# Side-chain preferences in an antibody interface with PrtN

The target was the pyocin activator protein PrtN from Pseudoalteromonas: MTANSDGSKDMYMLAEDFETQLLRLYGSPVLSGENLSTALGYSSLDAFRQAIHRKTVPVPLYTMENRRGRYAYVKDVADFLATMSHKQP

The starting antibody Fv, numbered sequentially along each chain, was: VH: EVQLVESGGGLVQPKGSLKLSCATSGFTFSDYRMHWVRQAPGKDLEWVARIGRKKDNYATYYAASVKDRITISRDDSQSMLYLEMNSLRSEDTAMYYCVREEILIDDGFLDFWGQGTTLTVSS VL: EIQMTQTTSSLSASLGDRVTISCRASQDIDGWLNWYQQQPDGAVKLLIYYASNLHSGVPSRFSGSGSGTDYSLTITNLEQEDIATYFCQQDLEYPWTFGGGTKLEIK

All structures and effects described here were computed rather than measured, and remain unverified predictions.

## The heavy-chain loops and the charged surface

The first variant had proline in place of heavy-chain Arg50, glutamine in place of heavy-chain Asp106 and aspartate in place of light-chain Trp32. The prediction flagged a possible large loss of affinity. The original residues had formed salt bridges with target Asp46 and Arg70 and packed against target Arg49 and Arg70. No reliable pose emerged, so the damage could not be apportioned.

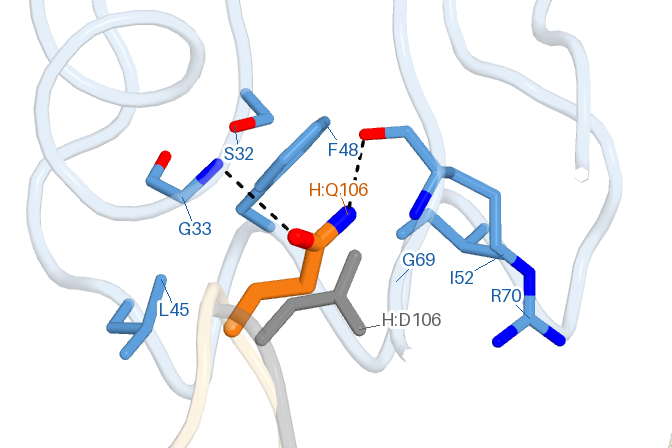
Glutamine in place of heavy-chain Asp106 near target Ile52, Gly69 and Arg70, with the old side chain gray, the new one orange and the target blue. Dashes in these pictures mark polar contacts in a single prediction; the text counts only contacts that most of the models share.

Glutamate in place of heavy-chain Ile105, leucine in place of heavy-chain Asp107 and phenylalanine in place of light-chain Tyr50 improved predicted affinity over the starting design. Glu105 traded packing for a hydrogen bond to target Ser32, and Leu107 made a backbone hydrogen bond to target Arg49, which the aspartate had only grazed. Phe50, lacking a hydroxyl, packed against target Arg70 instead of hydrogen bonding to it. Heavy-chain Lys55 also gained a salt bridge with target Glu34. This variant became the current lead.

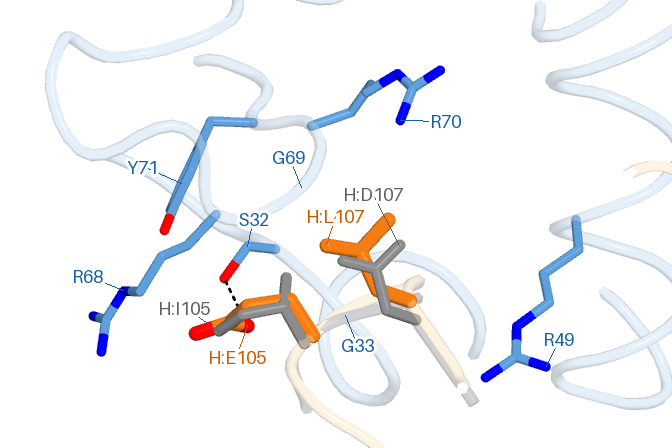
Glutamate in place of heavy-chain Ile105 and leucine in place of heavy-chain Asp107, near target Ser32, Arg49 and Arg70.

With tyrosines in place of heavy-chain Arg50 and Lys55 and glutamate in place of light-chain Ser52, the variant was expected to bind more weakly than the current lead. Tyr50 reduced the salt bridge with target Asp46 to a hydrogen bond, plausibly a poorer match for a carboxylate. Tyr55 exchanged its salt bridge with target Glu34 for packing and a hydrogen bond to target Thr38. Light-chain position 52 made no lasting contact either way.

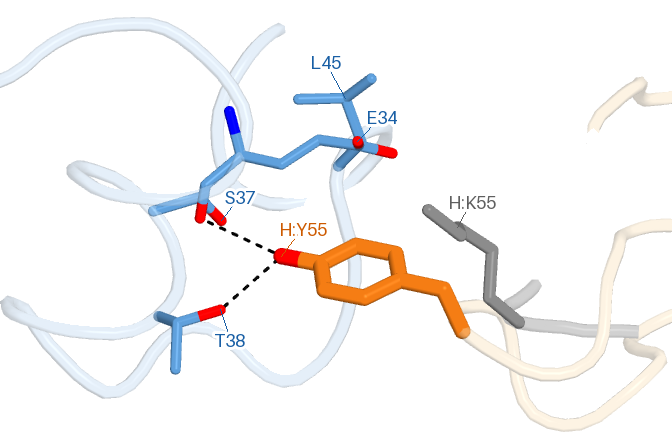
Tyrosine in place of heavy-chain Lys55, beside target Glu34 and Thr38.

Computationally, the binder carrying lysine in place of heavy-chain Arg53 and glutamine in place of light-chain Leu92 bound far less favorably than the current lead. Arg53 had paired with target Glu34, and Leu92 had packed against target His53. Lysine preserves charge, whereas glutamine puts a polar group at a hydrophobic contact, but without a dependable pose neither could be blamed.

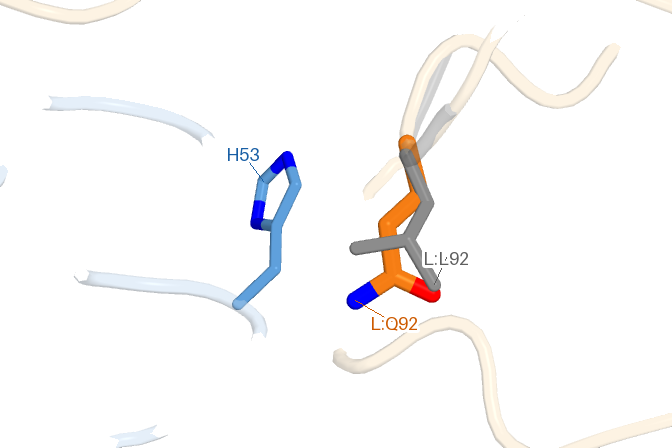
Glutamine in place of light-chain Leu92 near target His53, with the variant laid onto the earlier pose.

Glutamine in place of heavy-chain Arg33, with tyrosines in place of heavy-chain Ile103 and light-chain Glu93, raised the prospect of a large loss in modelled affinity. These edits removed the charge that paired with target Asp46, enlarged the side chain against target Leu45 and replaced a residue that only brushed target Gln50. The complex could not be placed with confidence.

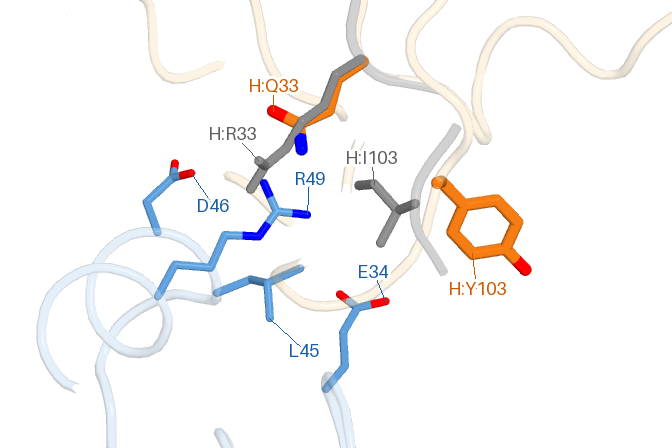
Tyrosine in place of heavy-chain Ile103 and glutamine in place of heavy-chain Arg33, laid onto the earlier pose near target Leu45 and Asp46.

## CDR-H3 and the neighboring light chain

Phenylalanine in place of heavy-chain Leu104, lysine in place of heavy-chain Glu105 and tyrosine in place of light-chain Asp91 brought a steep predicted decline. Phe104 lost the leucine's packing against target Arg68. Lys105 gave up the hydrogen bond to target Ser32 and lay against that same arginine, where a positive charge may have been unwelcome. Tyr91 gained a backbone hydrogen bond to target Arg49, evidently too little to compensate.

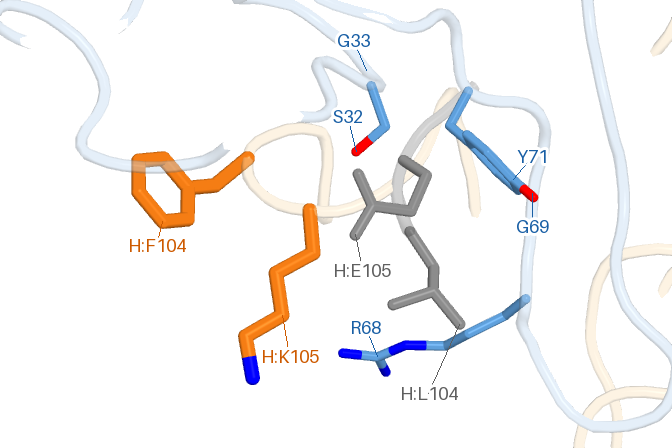
Lysine in place of heavy-chain Glu105 and phenylalanine in place of heavy-chain Leu104, near target Ser32 and Arg68.

A variant with leucine in place of Ile103, isoleucine in place of Glu105 and glycine in place of Leu107, all heavy-chain edits, was predicted to bind much more weakly. Leu103 lost contact with target Leu45, suggesting that shape mattered as well as hydrophobicity, and Gly107 lost the backbone hydrogen bond to target Arg49. Ile105 packed against target Gly33, Phe48, Ile52 and Arg70, but glycine may have left the loop too flexible to profit.

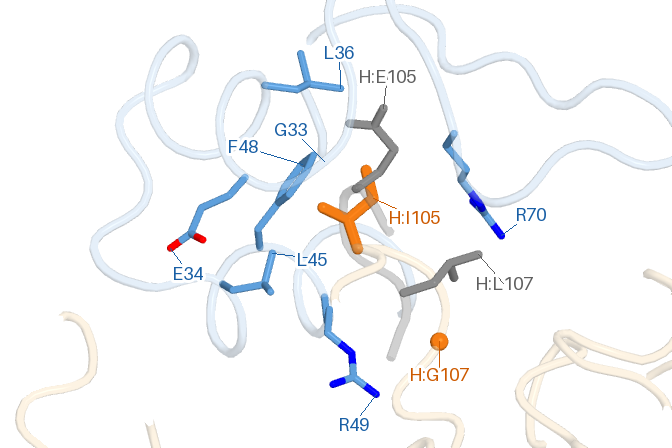
Isoleucine in place of heavy-chain Glu105 and glycine in place of heavy-chain Leu107 near target Phe48, Arg49 and Arg70, with the old binder laid onto the new pose.

In the model, serine in place of heavy-chain Asp106 and tyrosine in place of light-chain Trp32 bound unfavorably compared with the current lead. Asp106 had packed against target Phe48, Ile52 and Gly69 while making a salt bridge and a hydrogen bond with target Arg70. The short, neutral serine kept only the backbone hydrogen bond to target Arg49. The light-chain ring meanwhile shifted its packing from target His53 to Arg49.

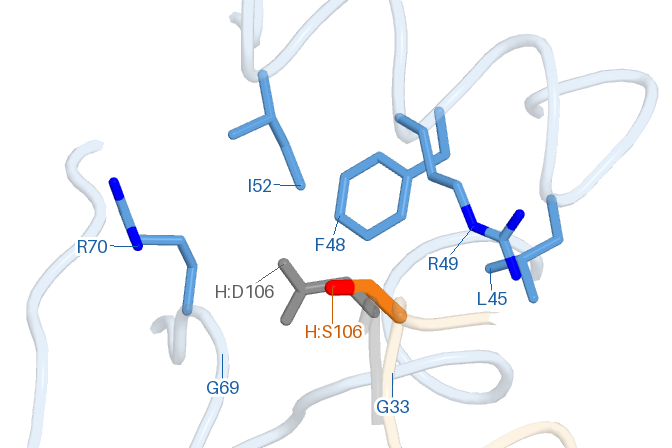
Serine in place of heavy-chain Asp106, among target Arg49, Ile52 and Arg70.

Serine in place of Asp106, tyrosine in place of Leu107 and serine in place of Gly108, all in the heavy chain, also signalled a possible loss of predicted affinity. Tyr107 packed against target Arg68 and Gly69, while Ser108 remained marginal. Target Arg49 changed its salt-bridge partner from heavy-chain Glu101 to light-chain Asp91. The bonds to target Arg70 again disappeared, making their loss a plausible shared cause.

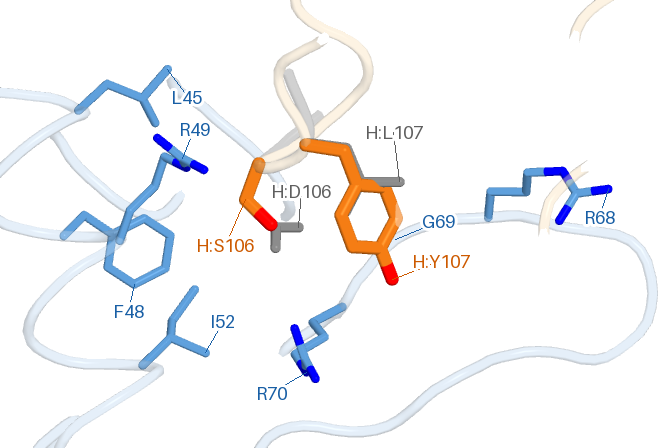
Serine in place of heavy-chain Asp106 and tyrosine in place of heavy-chain Leu107, near target Arg49, Arg68 and Arg70.

Phenylalanine in place of heavy-chain Asp106 and arginine in place of light-chain Asn53 gave a sharp decline in computed affinity. The ring packed against target Ile52, Gly69 and Arg70 but could not reproduce the salt bridge. Light-chain position 53, previously out of steady contact, now set a positive charge beside target Arg68. Both edits probably suited this basic patch poorly.

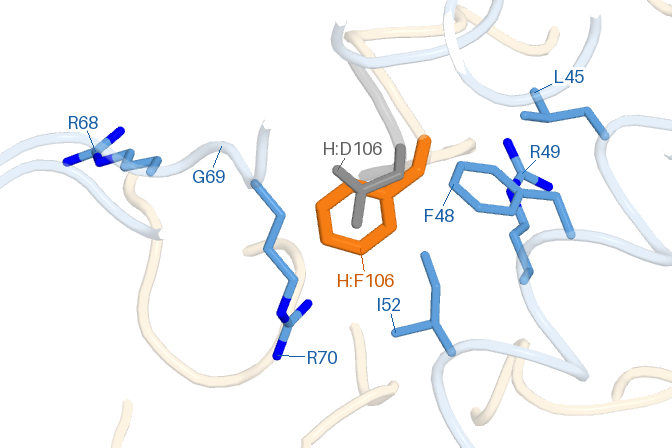
Phenylalanine in place of heavy-chain Asp106, among target Ile52, Gly69 and Arg70.

## Around target Asp46 and Arg49

With phenylalanine in place of heavy-chain Arg33, valine in place of light-chain Phe50 and tyrosine in place of light-chain Glu93, binding was expected to be weaker than in the current lead. Phe33 removed a like-charge encounter with target Arg49, but also the salt bridge with target Asp46. The smaller Val50 no longer packed against target Arg70, and Tyr93 only skimmed target Gln50 and His53.

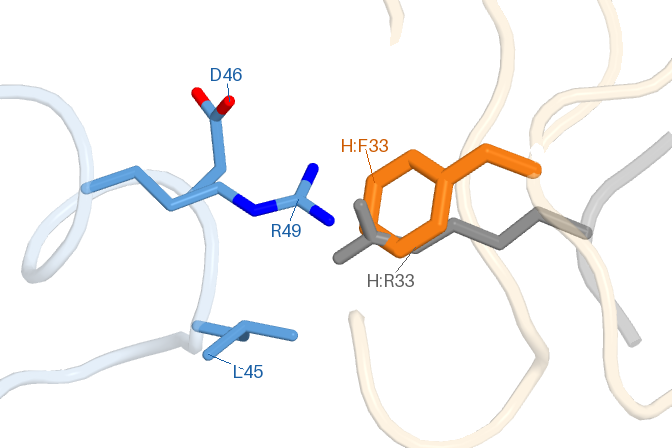
Phenylalanine in place of heavy-chain Arg33, near target Asp46 and Arg49.

The binder with lysine in place of heavy-chain Arg50, aspartate in place of heavy-chain Gly108 and methionine in place of light-chain Glu93 compared unfavorably in computed binding. Lys50 preserved the salt bridge with target Asp46, and Met93 remained peripheral. Asp108 gained a salt bridge with target Arg49, but heavy-chain Glu101 lost its own, and the new carboxylate lay near target Asp46. It may thus have added repulsion without net attraction.

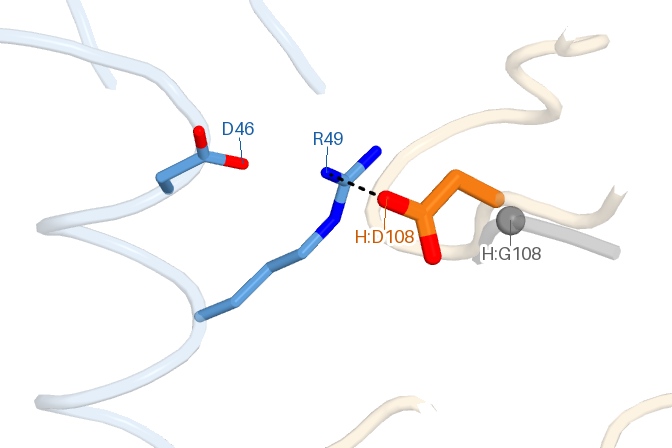
Aspartate in place of heavy-chain Gly108, near target Asp46 and Arg49.

Arginine in place of heavy-chain Ile103, glutamine in place of heavy-chain Leu107 and phenylalanine in place of light-chain Tyr94 were flagged for a possible large drop in modelled affinity. Arg103 still packed against target Leu45 but brought positive charge near target Arg49. Gln107 exchanged its backbone bond to that arginine for packing on target Arg68, and Phe94 rested on target Asp46. Heavy-chain Arg33 and Lys55 both lost their salt bridges, suggesting a wider disturbance.

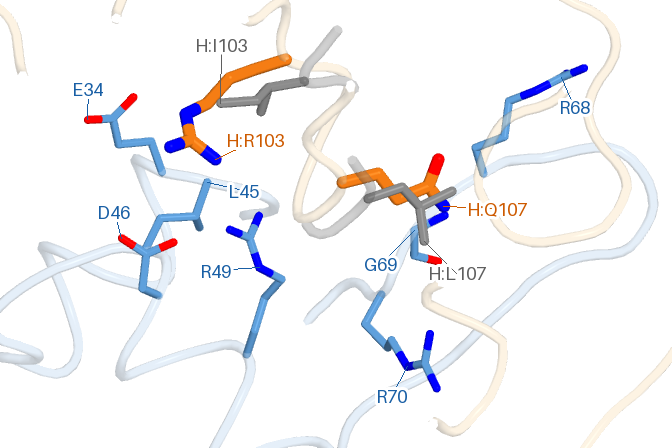
Arginine in place of heavy-chain Ile103 and glutamine in place of heavy-chain Leu107, near target Leu45, Arg49 and Arg68.

Arginine in place of Lys55, glycine in place of Glu105 and leucine in place of Gly108, all in the heavy chain, gave a predicted improvement over the current lead. Arg55 kept the salt bridge with target Glu34, while Gly105 surrendered the hydrogen bond to target Ser32. Leu108 packed against target Arg49, which the glycine had scarcely reached, and light-chain Asp91 replaced heavy-chain Glu101 as that arginine's salt-bridge partner. Uncharged packing may have suited a site so near target Asp46. All three edits were carried forward.

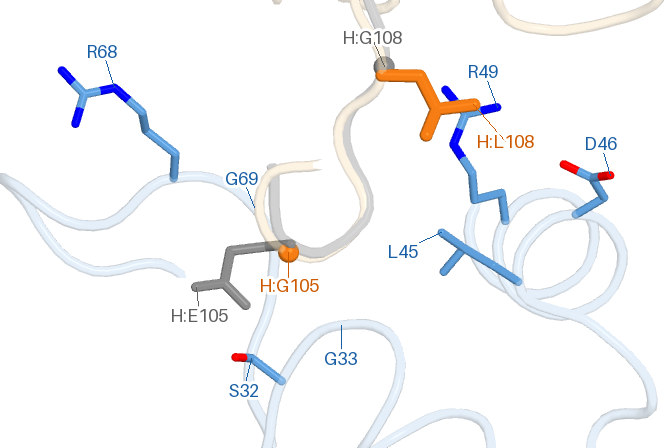
Glycine in place of heavy-chain Glu105 and leucine in place of heavy-chain Gly108, near target Ser32, Asp46 and Arg49.

## The contacts near target Glu34 and Gly69

With valine in place of heavy-chain Arg55, proline in place of light-chain Asp28 and phenylalanine in place of light-chain Tyr49, the variant and the current lead were predicted to bind about equally. Neither light-chain position had substantial contacts before or after. Val55 lost the salt bridge with target Glu34, which therefore appeared dispensable, perhaps because heavy-chain Arg53 also served that glutamate. The edits were not retained.

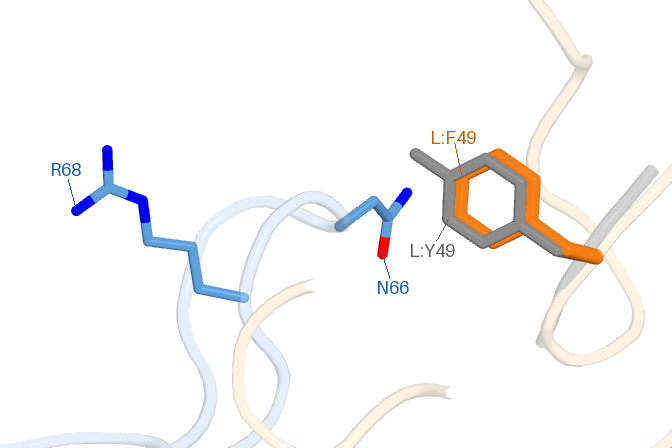
Phenylalanine in place of light-chain Tyr49, near target Asn66 and Arg68.

Computationally, lysine in place of heavy-chain Arg53 and serine in place of heavy-chain Gly105 bound more favorably than the current lead. Where glycine had made only glancing contacts, Ser105 packed against target Gly69 and hydrogen bonded to the backbone of target Arg70. Lys53 maintained the salt bridge with target Glu34, while heavy-chain Arg55 switched to hydrogen bonds with that residue's backbone and with target Asn35 and Thr38. Both edits were kept. Lysine's earlier poor showing may therefore have reflected the accompanying light-chain Gln92 or the different background.

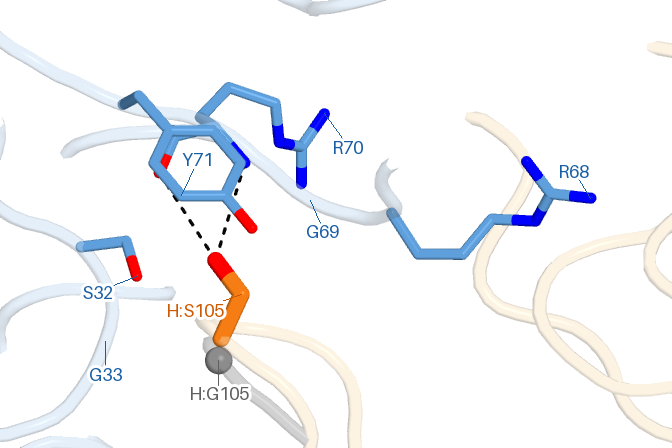
Serine in place of heavy-chain Gly105, beside target Gly69 and Arg70.

Histidines in place of heavy-chain Arg33 and Arg50, with valine in place of heavy-chain Leu107, pointed to a possible large loss of computed affinity. Histidine is shorter than arginine and mostly neutral, and both salt bridges with target Asp46 vanished. Val107 also lost the leucine's packing against target Arg68 and Gly69.

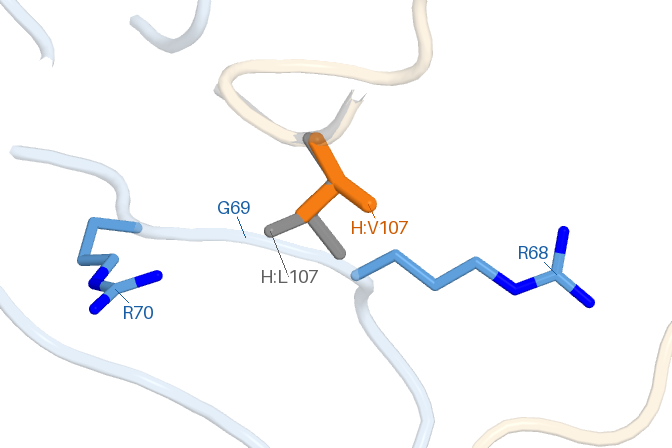
Valine in place of heavy-chain Leu107, near target Arg68 and Gly69.

Methionine in place of heavy-chain Ile103, leucine in place of light-chain Asp91 and tryptophan in place of light-chain Tyr94 produced a predicted decline from the current lead. Met103 preserved packing against target Glu34 and Leu45, and Trp94 stayed marginal. Leu91 kept its backbone hydrogen bond to target Arg49 but lost the salt bridge, while heavy-chain Arg33 turned from target Asp46 to Glu34. Disrupted charge pairing was a plausible cause.

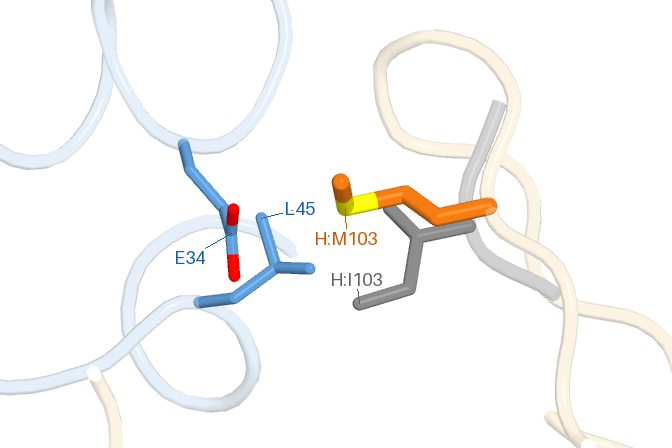
Methionine in place of heavy-chain Ile103, against target Glu34 and Leu45.

## What the target favored

The best design combined heavy-chain Lys53, Arg55, Ser105, Leu107 and Leu108 with light-chain Phe50. It had a confidently modelled interface and was predicted to bind far better than the starting antibody.

Its sequence was: VH: EVQLVESGGGLVQPKGSLKLSCATSGFTFSDYRMHWVRQAPGKDLEWVARIGKKRDNYATYYAASVKDRITISRDDSQSMLYLEMNSLRSEDTAMYYCVREEILSDLLFLDFWGQGTTLTVSS VL: EIQMTQTTSSLSASLGDRVTISCRASQDIDGWLNWYQQQPDGAVKLLIYFASNLHSGVPSRFSGSGSGTDYSLTITNLEQEDIATYFCQQDLEYPWTFGGGTKLEIK

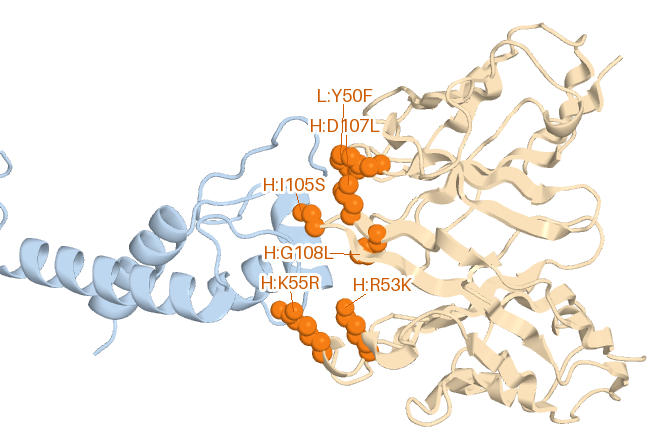
The final complex, with the target pale blue, the binder pale orange and side chains that differ from the start shown as orange spheres.

Because edits always came in groups, preferences at single positions remained inferences. The predictions favored arginines at heavy-chain 33 and 50 for target Asp46, a positive residue at heavy-chain 53 for target Glu34, and aspartates at heavy-chain 106 and light-chain 91 for target Arg70 and Arg49, respectively. Around these charges, they favored heavy-chain Ile103 against target Leu45, a small polar residue at heavy-chain 105, and leucines at heavy-chain 104, 107 and 108 against target Arg68, Gly69 and Arg49. Light-chain Trp32 and Leu92 covered target His53, while heavy-chain position 55 appeared more tolerant.

The predictions argued against neutralizing the partners of target Asp46 and Arg70, shrinking heavy-chain Leu107, adding positive charge beside target Arg49 or Arg68, and placing a new carboxylate near target Asp46.